Engineer: The target is an ATP-cone domain-containing protein from the Microgenomates group, and the binder is a minibinder of 84 residues.
Target sequence: MKLWYDIEAMELMIRKRNGNLEPYDAEKIVRVTTAAGLRPIDASELAEKVTRWIELQAKKNPQVTSIQIRDKVFKELEKVNKYASGLYAWYQNLKDKKYTARD
Starting binder: QEEFEGLSEEEMEAIFQEFMENGKDNKDGFKKFLKAVAKAQGEDVDKLSEEELEELAEKFIQAFLKHRGKNLEEFKKANDDLDD

Folding the sequences together gives this model.
């Protein structure tokens, strides 16, 4: 009976920008990188690399943040796809200015 | 001789590469990127507001993604799910 790895995946909590905690979800990485232009298999490989990195970070400091994930995804994108990394960087900068008077 | 509407893929790659090398980590670099996009499309960047520069760059990126068979709104939604 092998349920213990499922429990660990659900216990990996990510601190969002607003301070809320959510379970880590590697599928979000696959979706964003595929939407940015990666083939599904390359997006899955990238997501696996980020997941392994996050697991190591959580052993050192259990407060893994969504910003750390974002930055790691960006670093991995830079290695494999310049257009996807540029798109990602553009939107990150745009979101940092999302306090515009529009809403 | 064939160019798509205003910018070649080479020009877009050069703009992204410069942004990645010089501007990805700070607000000044982001603004330079917006201006580079507008200038490459023949706009007089000194006459455009920051809001207009942002709109022009977004349209540019939307067209680029459409050329690659992708959808900018799907990317935004997926990115927001990851990083909100």
């Amino acid at each position: 009976m092998k349920l213990w790895y499922d429990i660990e995946a659900m216990e990996l909590m990510i601190r969002k920008r607003n301070g809320n905690l959510e379970p880590y979800d590697a599928e979000k990485i696959v979706r964003v990188t595929t939407a940015a232009g990666l083939r599904p298999i390359d997006a899955s490989e990238l997501a696996e690399k980020v997941t392994r990195w996050i697991e190591l970070q959580a052993k050192k400091n259990p407060q893994v943040t969504s910003i750390q994930i974002r930055d790691k995804v960006f670093k991995e994108l830079e290695k494999v796809n310049k257009y996807a990394s540029g798109l990602y960087a553009w939107y990150q900068n745009l979101k940092d200015k999302k306090y515009t008077a529009r809403d | 001789q064939e160019e798509f509407e205003g910018l070649s893929e080479e020009e877009m790659e050069a703009i992204f590469q410069e942004f990645m090398e010089n501007g990805k980590d700070n607000k000044d670099g982001f603004k330079k990127f917006l201006k580079a996009v507008a200038k490459a499309q023949g706009e007089d960047v000194d006459k455009l507001s920051e809001e207009e520069l942002e709109e022009l760059a977004e349209k540019f990126i939307q067209a680029f993604l459409k050329h690659r068979g992708k959808n900018l709104e799907e990317f935004k939604k997926a990115n927001d799910d990851l990083d909100d």
Where does the binder sit, and what holds it there?

Analyst: It lies across a mostly helical face of the target. The target's W90 is the greasy center, met by the binder's F19, F30, F33, I61 and L72. Nearby, the binder's F75 fills a pocket lined by the target's V32, A35, A36, L87, Y88 and Y91. Around this core the contacts are charged: binder K24 pairs with target E78, binder E50 and E54 with target K97, and the acidic stretch D80 to D84 faces target K16, R17, K28, R70 and K95. All of this, structures and outcomes alike, is what a prediction model expects; none of it is measured, and real binding may differ.

Engineer: The first step is N26T, in the loop between helices 1 and 2. What does N26 do?

Analyst: Very little: it only grazes the target's N93. With threonine, predicted affinity rises, so N26T joins the working design. T26 grazes N93 just as N26 did, and the contacts don't explain the gain.

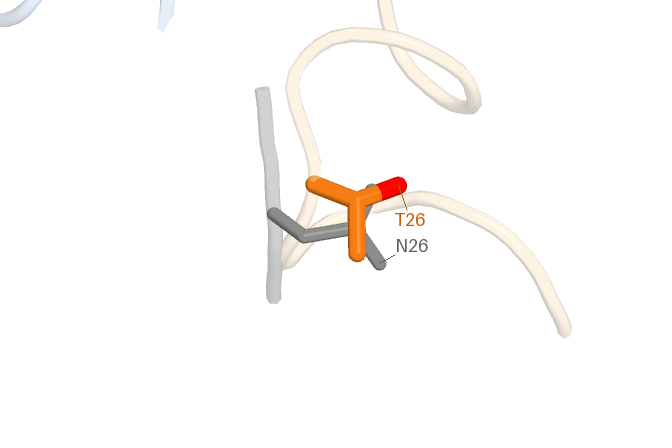
N26T in close-up, with the old side chain gray and the new one orange; target residues are blue in these views, but none is close enough to be drawn here. Only one of the repeated predictions is pictured each time, with dashes for its possible hydrogen bonds; the description keeps to bonds found in a majority of the models.

Engineer: Next is E13K, on helix 1. That reverses a charge.

Analyst: E13 rests against the target's Y83. The swap is expected to leave affinity about where it was, and the working design keeps E13. K13 still lies against Y83, perhaps because contact with that ring doesn't depend on the sign of the charge.

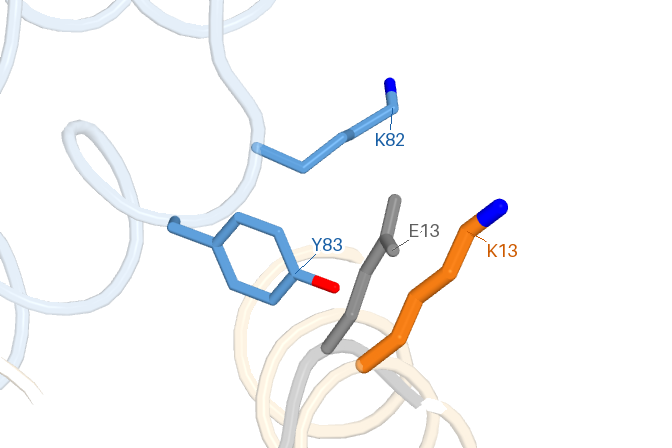
E13K in close-up, with the target's K82 and Y83.

Engineer: Now two mutations together: R68K on helix 3 and L72W on helix 4.

Analyst: R68 is only marginally in touch with the target's Y83, while L72 sits on W90. The pair is predicted to weaken binding severely, so it is dropped. K68 loses its slight contact. W72 keeps W90 and even adds Y91, so the listed contacts alone don't account for so large a fall.

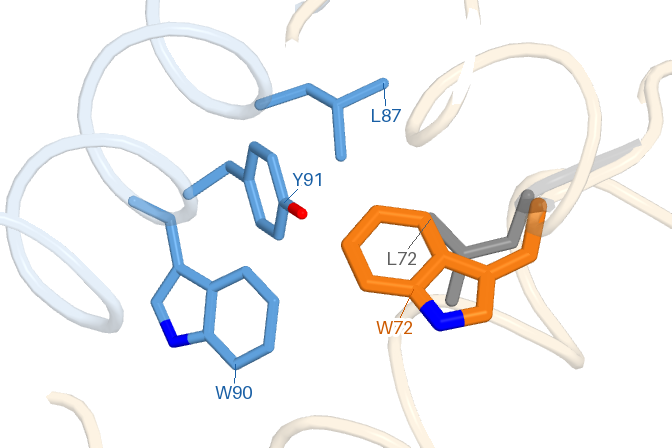
L72W in close-up, with the target's L87, W90 and Y91.

Engineer: Position 72 again, this time L72F, paired with I61Q on helix 3.

Analyst: Both old side chains, I61 and L72, lie on the target's W90. The double mutant is expected to be a weaker binder, and the working design stays put. Q61 still reaches W90 and also L87, but F72 finds no lasting contact. One inference is that a bulky ring suits position 72 less well than leucine, though neither test changes that position alone.

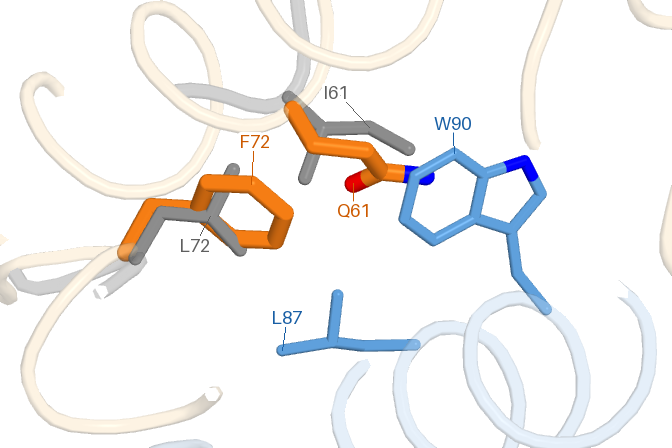
I61Q and L72F in close-up, with the target's L87 and W90.

Engineer: What about E13D together with F75L, on helices 1 and 4?

Analyst: E13 touches Y83, and F75 fills the pocket from V32 to Y91. Predicted affinity falls a long way, and the pair is rejected. D13 scarcely reaches Y83. L75 keeps A35, A36 and L87 but loses V32, Y88 and Y91, probably because leucine is smaller than phenylalanine and has no ring.

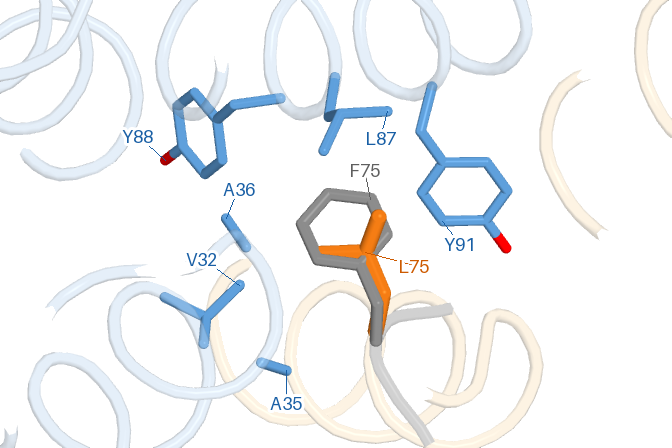
F75L in close-up, with the target's V32, A35, A36, L87, Y88 and Y91.

Engineer: Three at once: K32N on helix 2, E54I on helix 3, and K70L in the loop before helix 4.

Analyst: K32 touches nothing. E54 lies on the target's L94 and pairs with K97, and K70's side chain hydrogen-bonds to the backbone of T34. By the score the trio is level with the working design, which is kept. I54 holds L94 but gives up K97, and L70 swaps its hydrogen bond for contact with G37. Elsewhere, binder D81 gains a salt bridge to target K28, which may offset some of the loss.

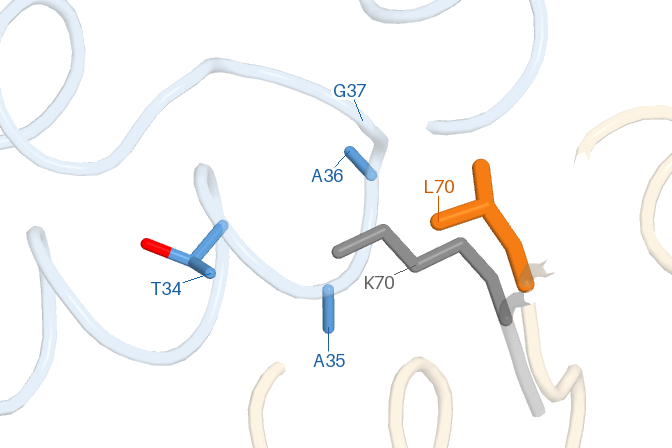
K70L in close-up, with the target's T34, A35, A36 and G37.

Engineer: F33K on helix 2 and E50K on helix 3 put two lysines in at once.

Analyst: F33 packs against the target's W90, and E50 forms a salt bridge with K97. The result is inferior by the score, so neither mutation is kept. Both lysines end up without steady contact. At position 50, like charges on K50 and the target's K97 would be expected to repel.

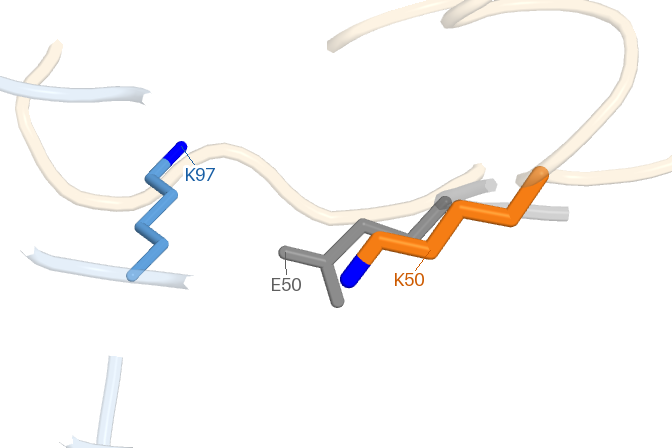
E50K in close-up, with the target's K97.

Engineer: The same position with a different character: E50L, alongside E13Q.

Analyst: The old contacts are the ones already described, E50 with K97 and E13 with Y83. This pair is predicted to strengthen binding, and both mutations enter the working design. Q13 now hydrogen-bonds to Y83 as well as touching it. L50 trades K97 for the target's Y99, which binder K27, F30 and K31 also reach. A greasy leucine plausibly suits that aromatic residue, but the two changes aren't separated.

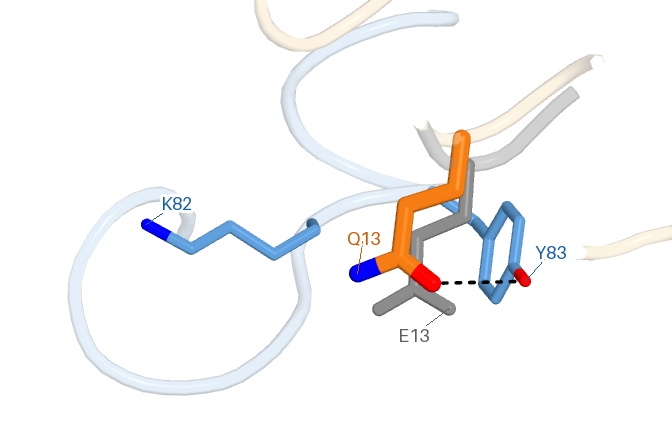
E13Q in close-up, with the target's K82 and Y83.

Engineer: From there, Q13E, K70E and D84N.

Analyst: Q13 bonds to Y83, K70 hovers near T34, A35 and G37, and D84, close to the chain's end, forms a salt bridge with the target's K16. Expected affinity barely moves, and the working design is unchanged. E13 loses its contact, while E70 picks up a hydrogen bond to Y83. N84 has no charge to pair with K16 but hydrogen-bonds to K95, which may compensate.

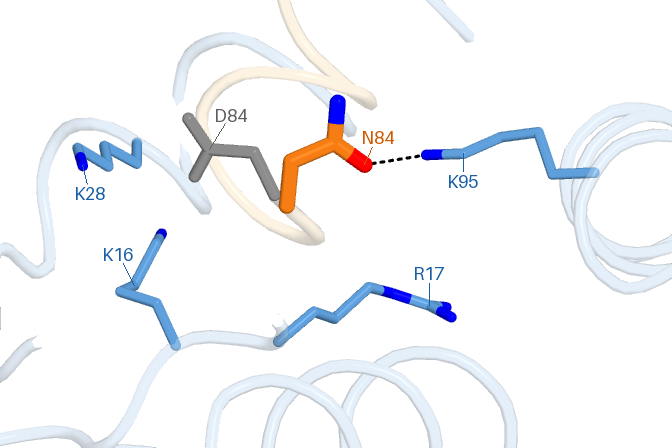
D84N in close-up, with the target's K16, R17, K28 and K95.

Engineer: A single mutation now, Q13D.

Analyst: Q13 both touches and hydrogen-bonds to the target's Y83. Aspartate is predicted to bind about equally well, so Q13 stays. D13 keeps both interactions with Y83, which fits the flat result: either polar side chain can serve there.

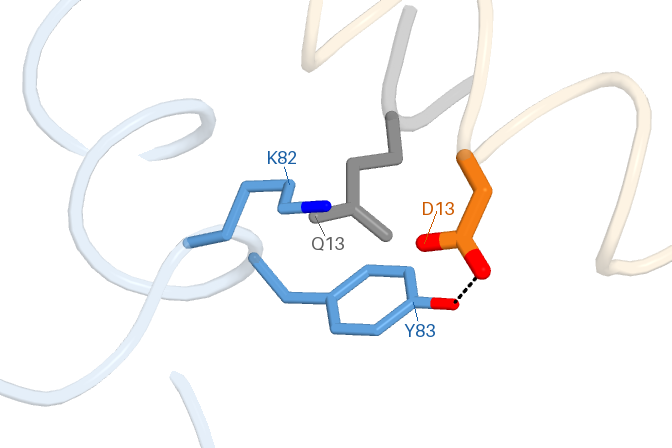
Q13D in close-up, with the target's K82 and Y83.

Engineer: Q13D returns, joined by L65M on helix 3 and D83T on helix 4.

Analyst: L65 packs against the target's L87. D83 forms salt bridges with R17, R70 and K95. The trio is expected to enhance affinity, and all three mutations are carried forward. M65 keeps L87, while D13 loses its steady contact. T83 gives up the charge pairs yet hydrogen-bonds to K95 and stays against R70, and its backbone bonds to R17 and S66. Since Q13D alone changes nothing, the gain more likely involves L65M, D83T or the combination; the contacts don't say which.

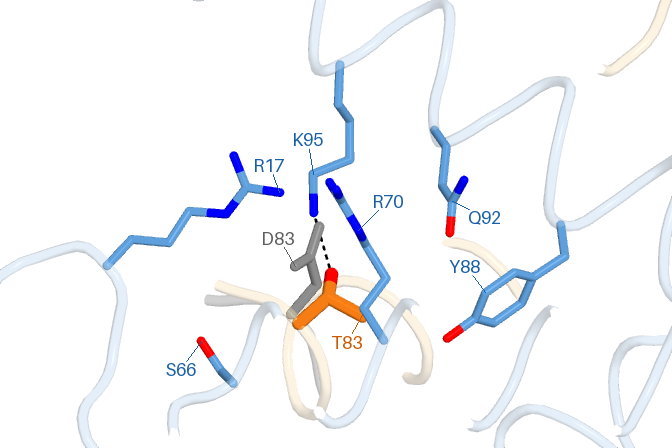
D83T in close-up, with the target's R17, S66, R70, Y88, Q92 and K95.

Engineer: Next come F16L on helix 1, with E74D and N79S on helix 4.

Analyst: F16 lies on the target's Y83, G86 and L87, E74 touches nothing, and N79 rests on V32 and Y91. The predictions show no real change, and the working design stands. L16 loses all its steady contacts, D74 just brushes A35, and S79 keeps only Y91. Binder M20 gains contact with the target's F74, which may help make up for the missing ring.

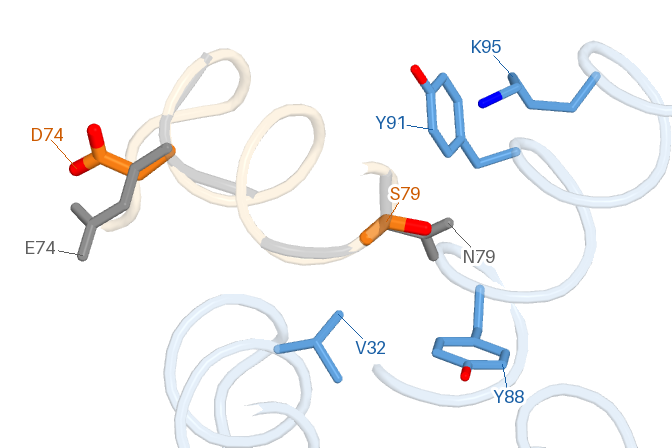
N79S and E74D in close-up, with the target's V32, Y88, Y91 and K95.

Engineer: G29V and K32R, both on helix 2.

Analyst: Neither G29 nor K32 touches the target. Even so, the pair is expected to reduce affinity, and it is left out. V29 and R32 make no contacts either. Binder K24 loses its salt bridge with the target's E78, which may contribute, but the contacts offer no fuller explanation.

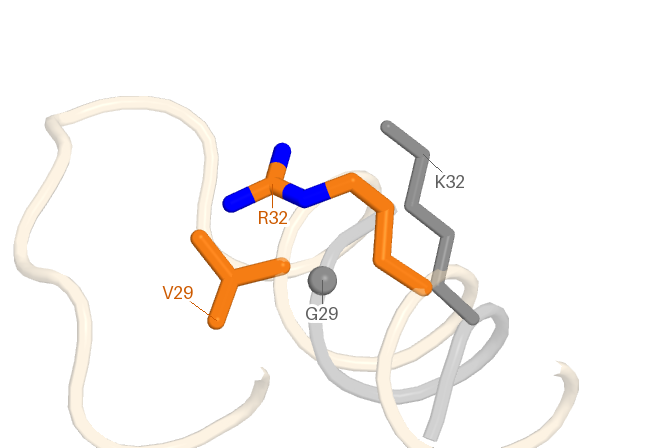
G29V and K32R in close-up, with no target residue near enough to be drawn.

Engineer: E10A on helix 1, with N79S again.

Analyst: E10 has no target contact, and N79 sits on V32 and Y91. This pair scores below the working design and is not adopted. A10 is as idle as E10 was, while S79 keeps Y91, loses V32 and gains a hydrogen bond to the target's Q92. The contacts don't explain the drop, and N79S was also part of a set that changed nothing.

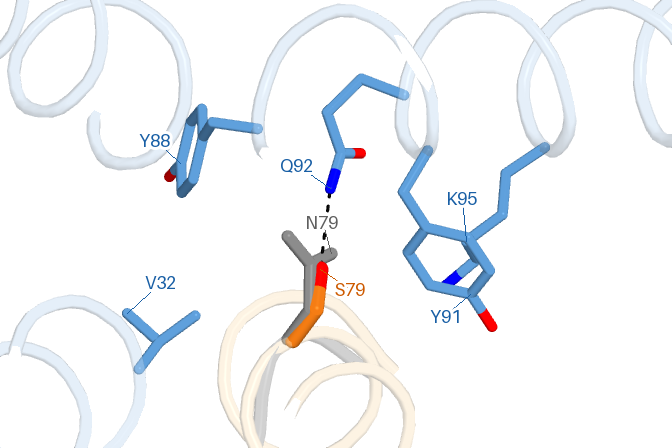
N79S in close-up, with the target's V32, Y88, Y91, Q92 and K95.

Engineer: F19I on helix 1, with E54I and F64L on helix 3.

Analyst: F19 packs on the target's G86, A89 and W90, E54 touches L94 and pairs with K97, and F64 meets Y83. The triple mutant is predicted to be a much weaker binder, so the working design holds. I19 loses every steady contact, I54 swaps K97 for Y99, and L64 stays on Y83. Losing an aromatic side chain beside W90 is a likely part of the cost, though three changes are mixed here.

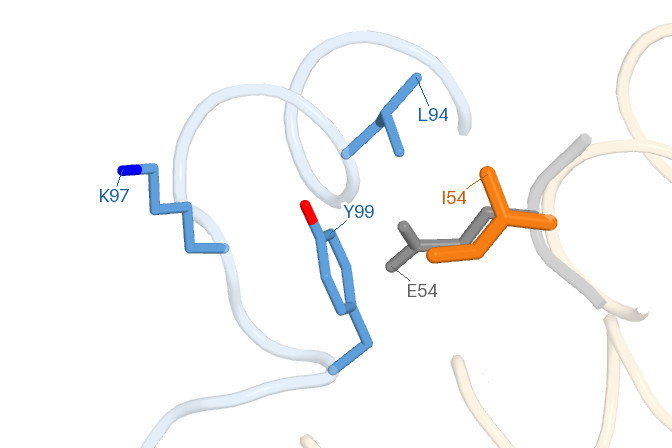
E54I in close-up, with the target's L94, K97 and Y99.

Engineer: And G29V with E54I?

Analyst: G29 is away from the target, and E54 has its contact with L94 and its salt bridge with K97. Predicted affinity falls, and both mutations are turned down. I54 only skims L94 and Y99; without a charge, it can't pair with K97. Binder F30 also loses W90 and N93.

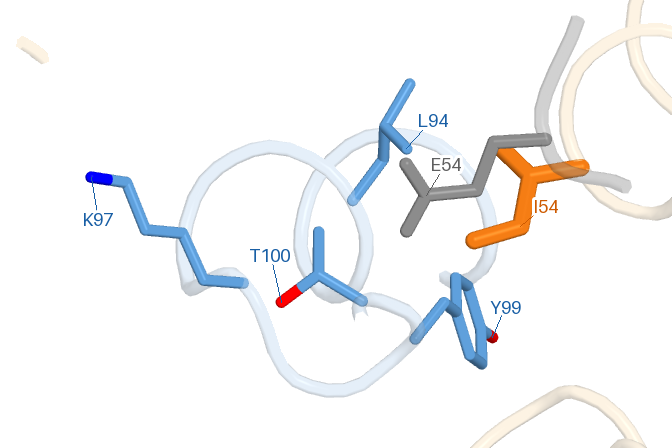
E54I in close-up, with the target's L94, K97, Y99 and T100.

Engineer: So which design is best overall?

Analyst: The one carrying N26T, E13D, E50L, L65M and D83T. It is expected to be a far stronger binder than the start, and its predicted interface is confident.
Best design: QEEFEGLSEEEMDAIFQEFMENGKDTKDGFKKFLKAVAKAQGEDVDKLSLEELEELAEKFIQAFMKHRGKNLEEFKKANDDLTD

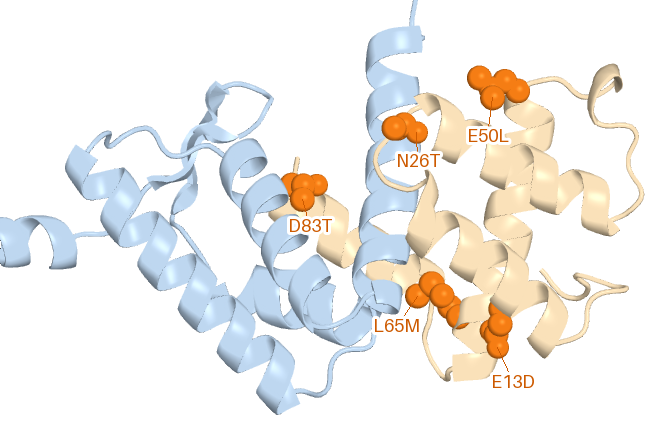
The whole complex, target pale blue and binder pale orange, with the side chains that differ from the start shown as orange spheres.

Engineer: What does this target want from a binder?

Analyst: The predictions favor a greasy, well-fitted core. Around the target's W90, that means aromatics at F19 and F30 and aliphatics at I61 and L72; both larger rings tried at 72 came in losing pairs. F75 should probably stay phenylalanine: F75L came with E13D in a steep fall, while aspartate at 13 proved harmless in a later background.

At the edges, charge should complement the target. K24 suits E78, and D80 and D81 suit K95, K28 and R31. Not every acid is needed, since D83T sits in a winning set. E54 is best kept for K97: E54I was neutral in one set and weaker in two, never alone. At 50, leucine appears in a gain and lysine in a loss, so a positive charge near K97 looks unwise.

Position 13 is forgiving, and changes at 70 appeared only in neutral sets. G29V is best avoided, as both sets containing it lost, though the contacts don't show why.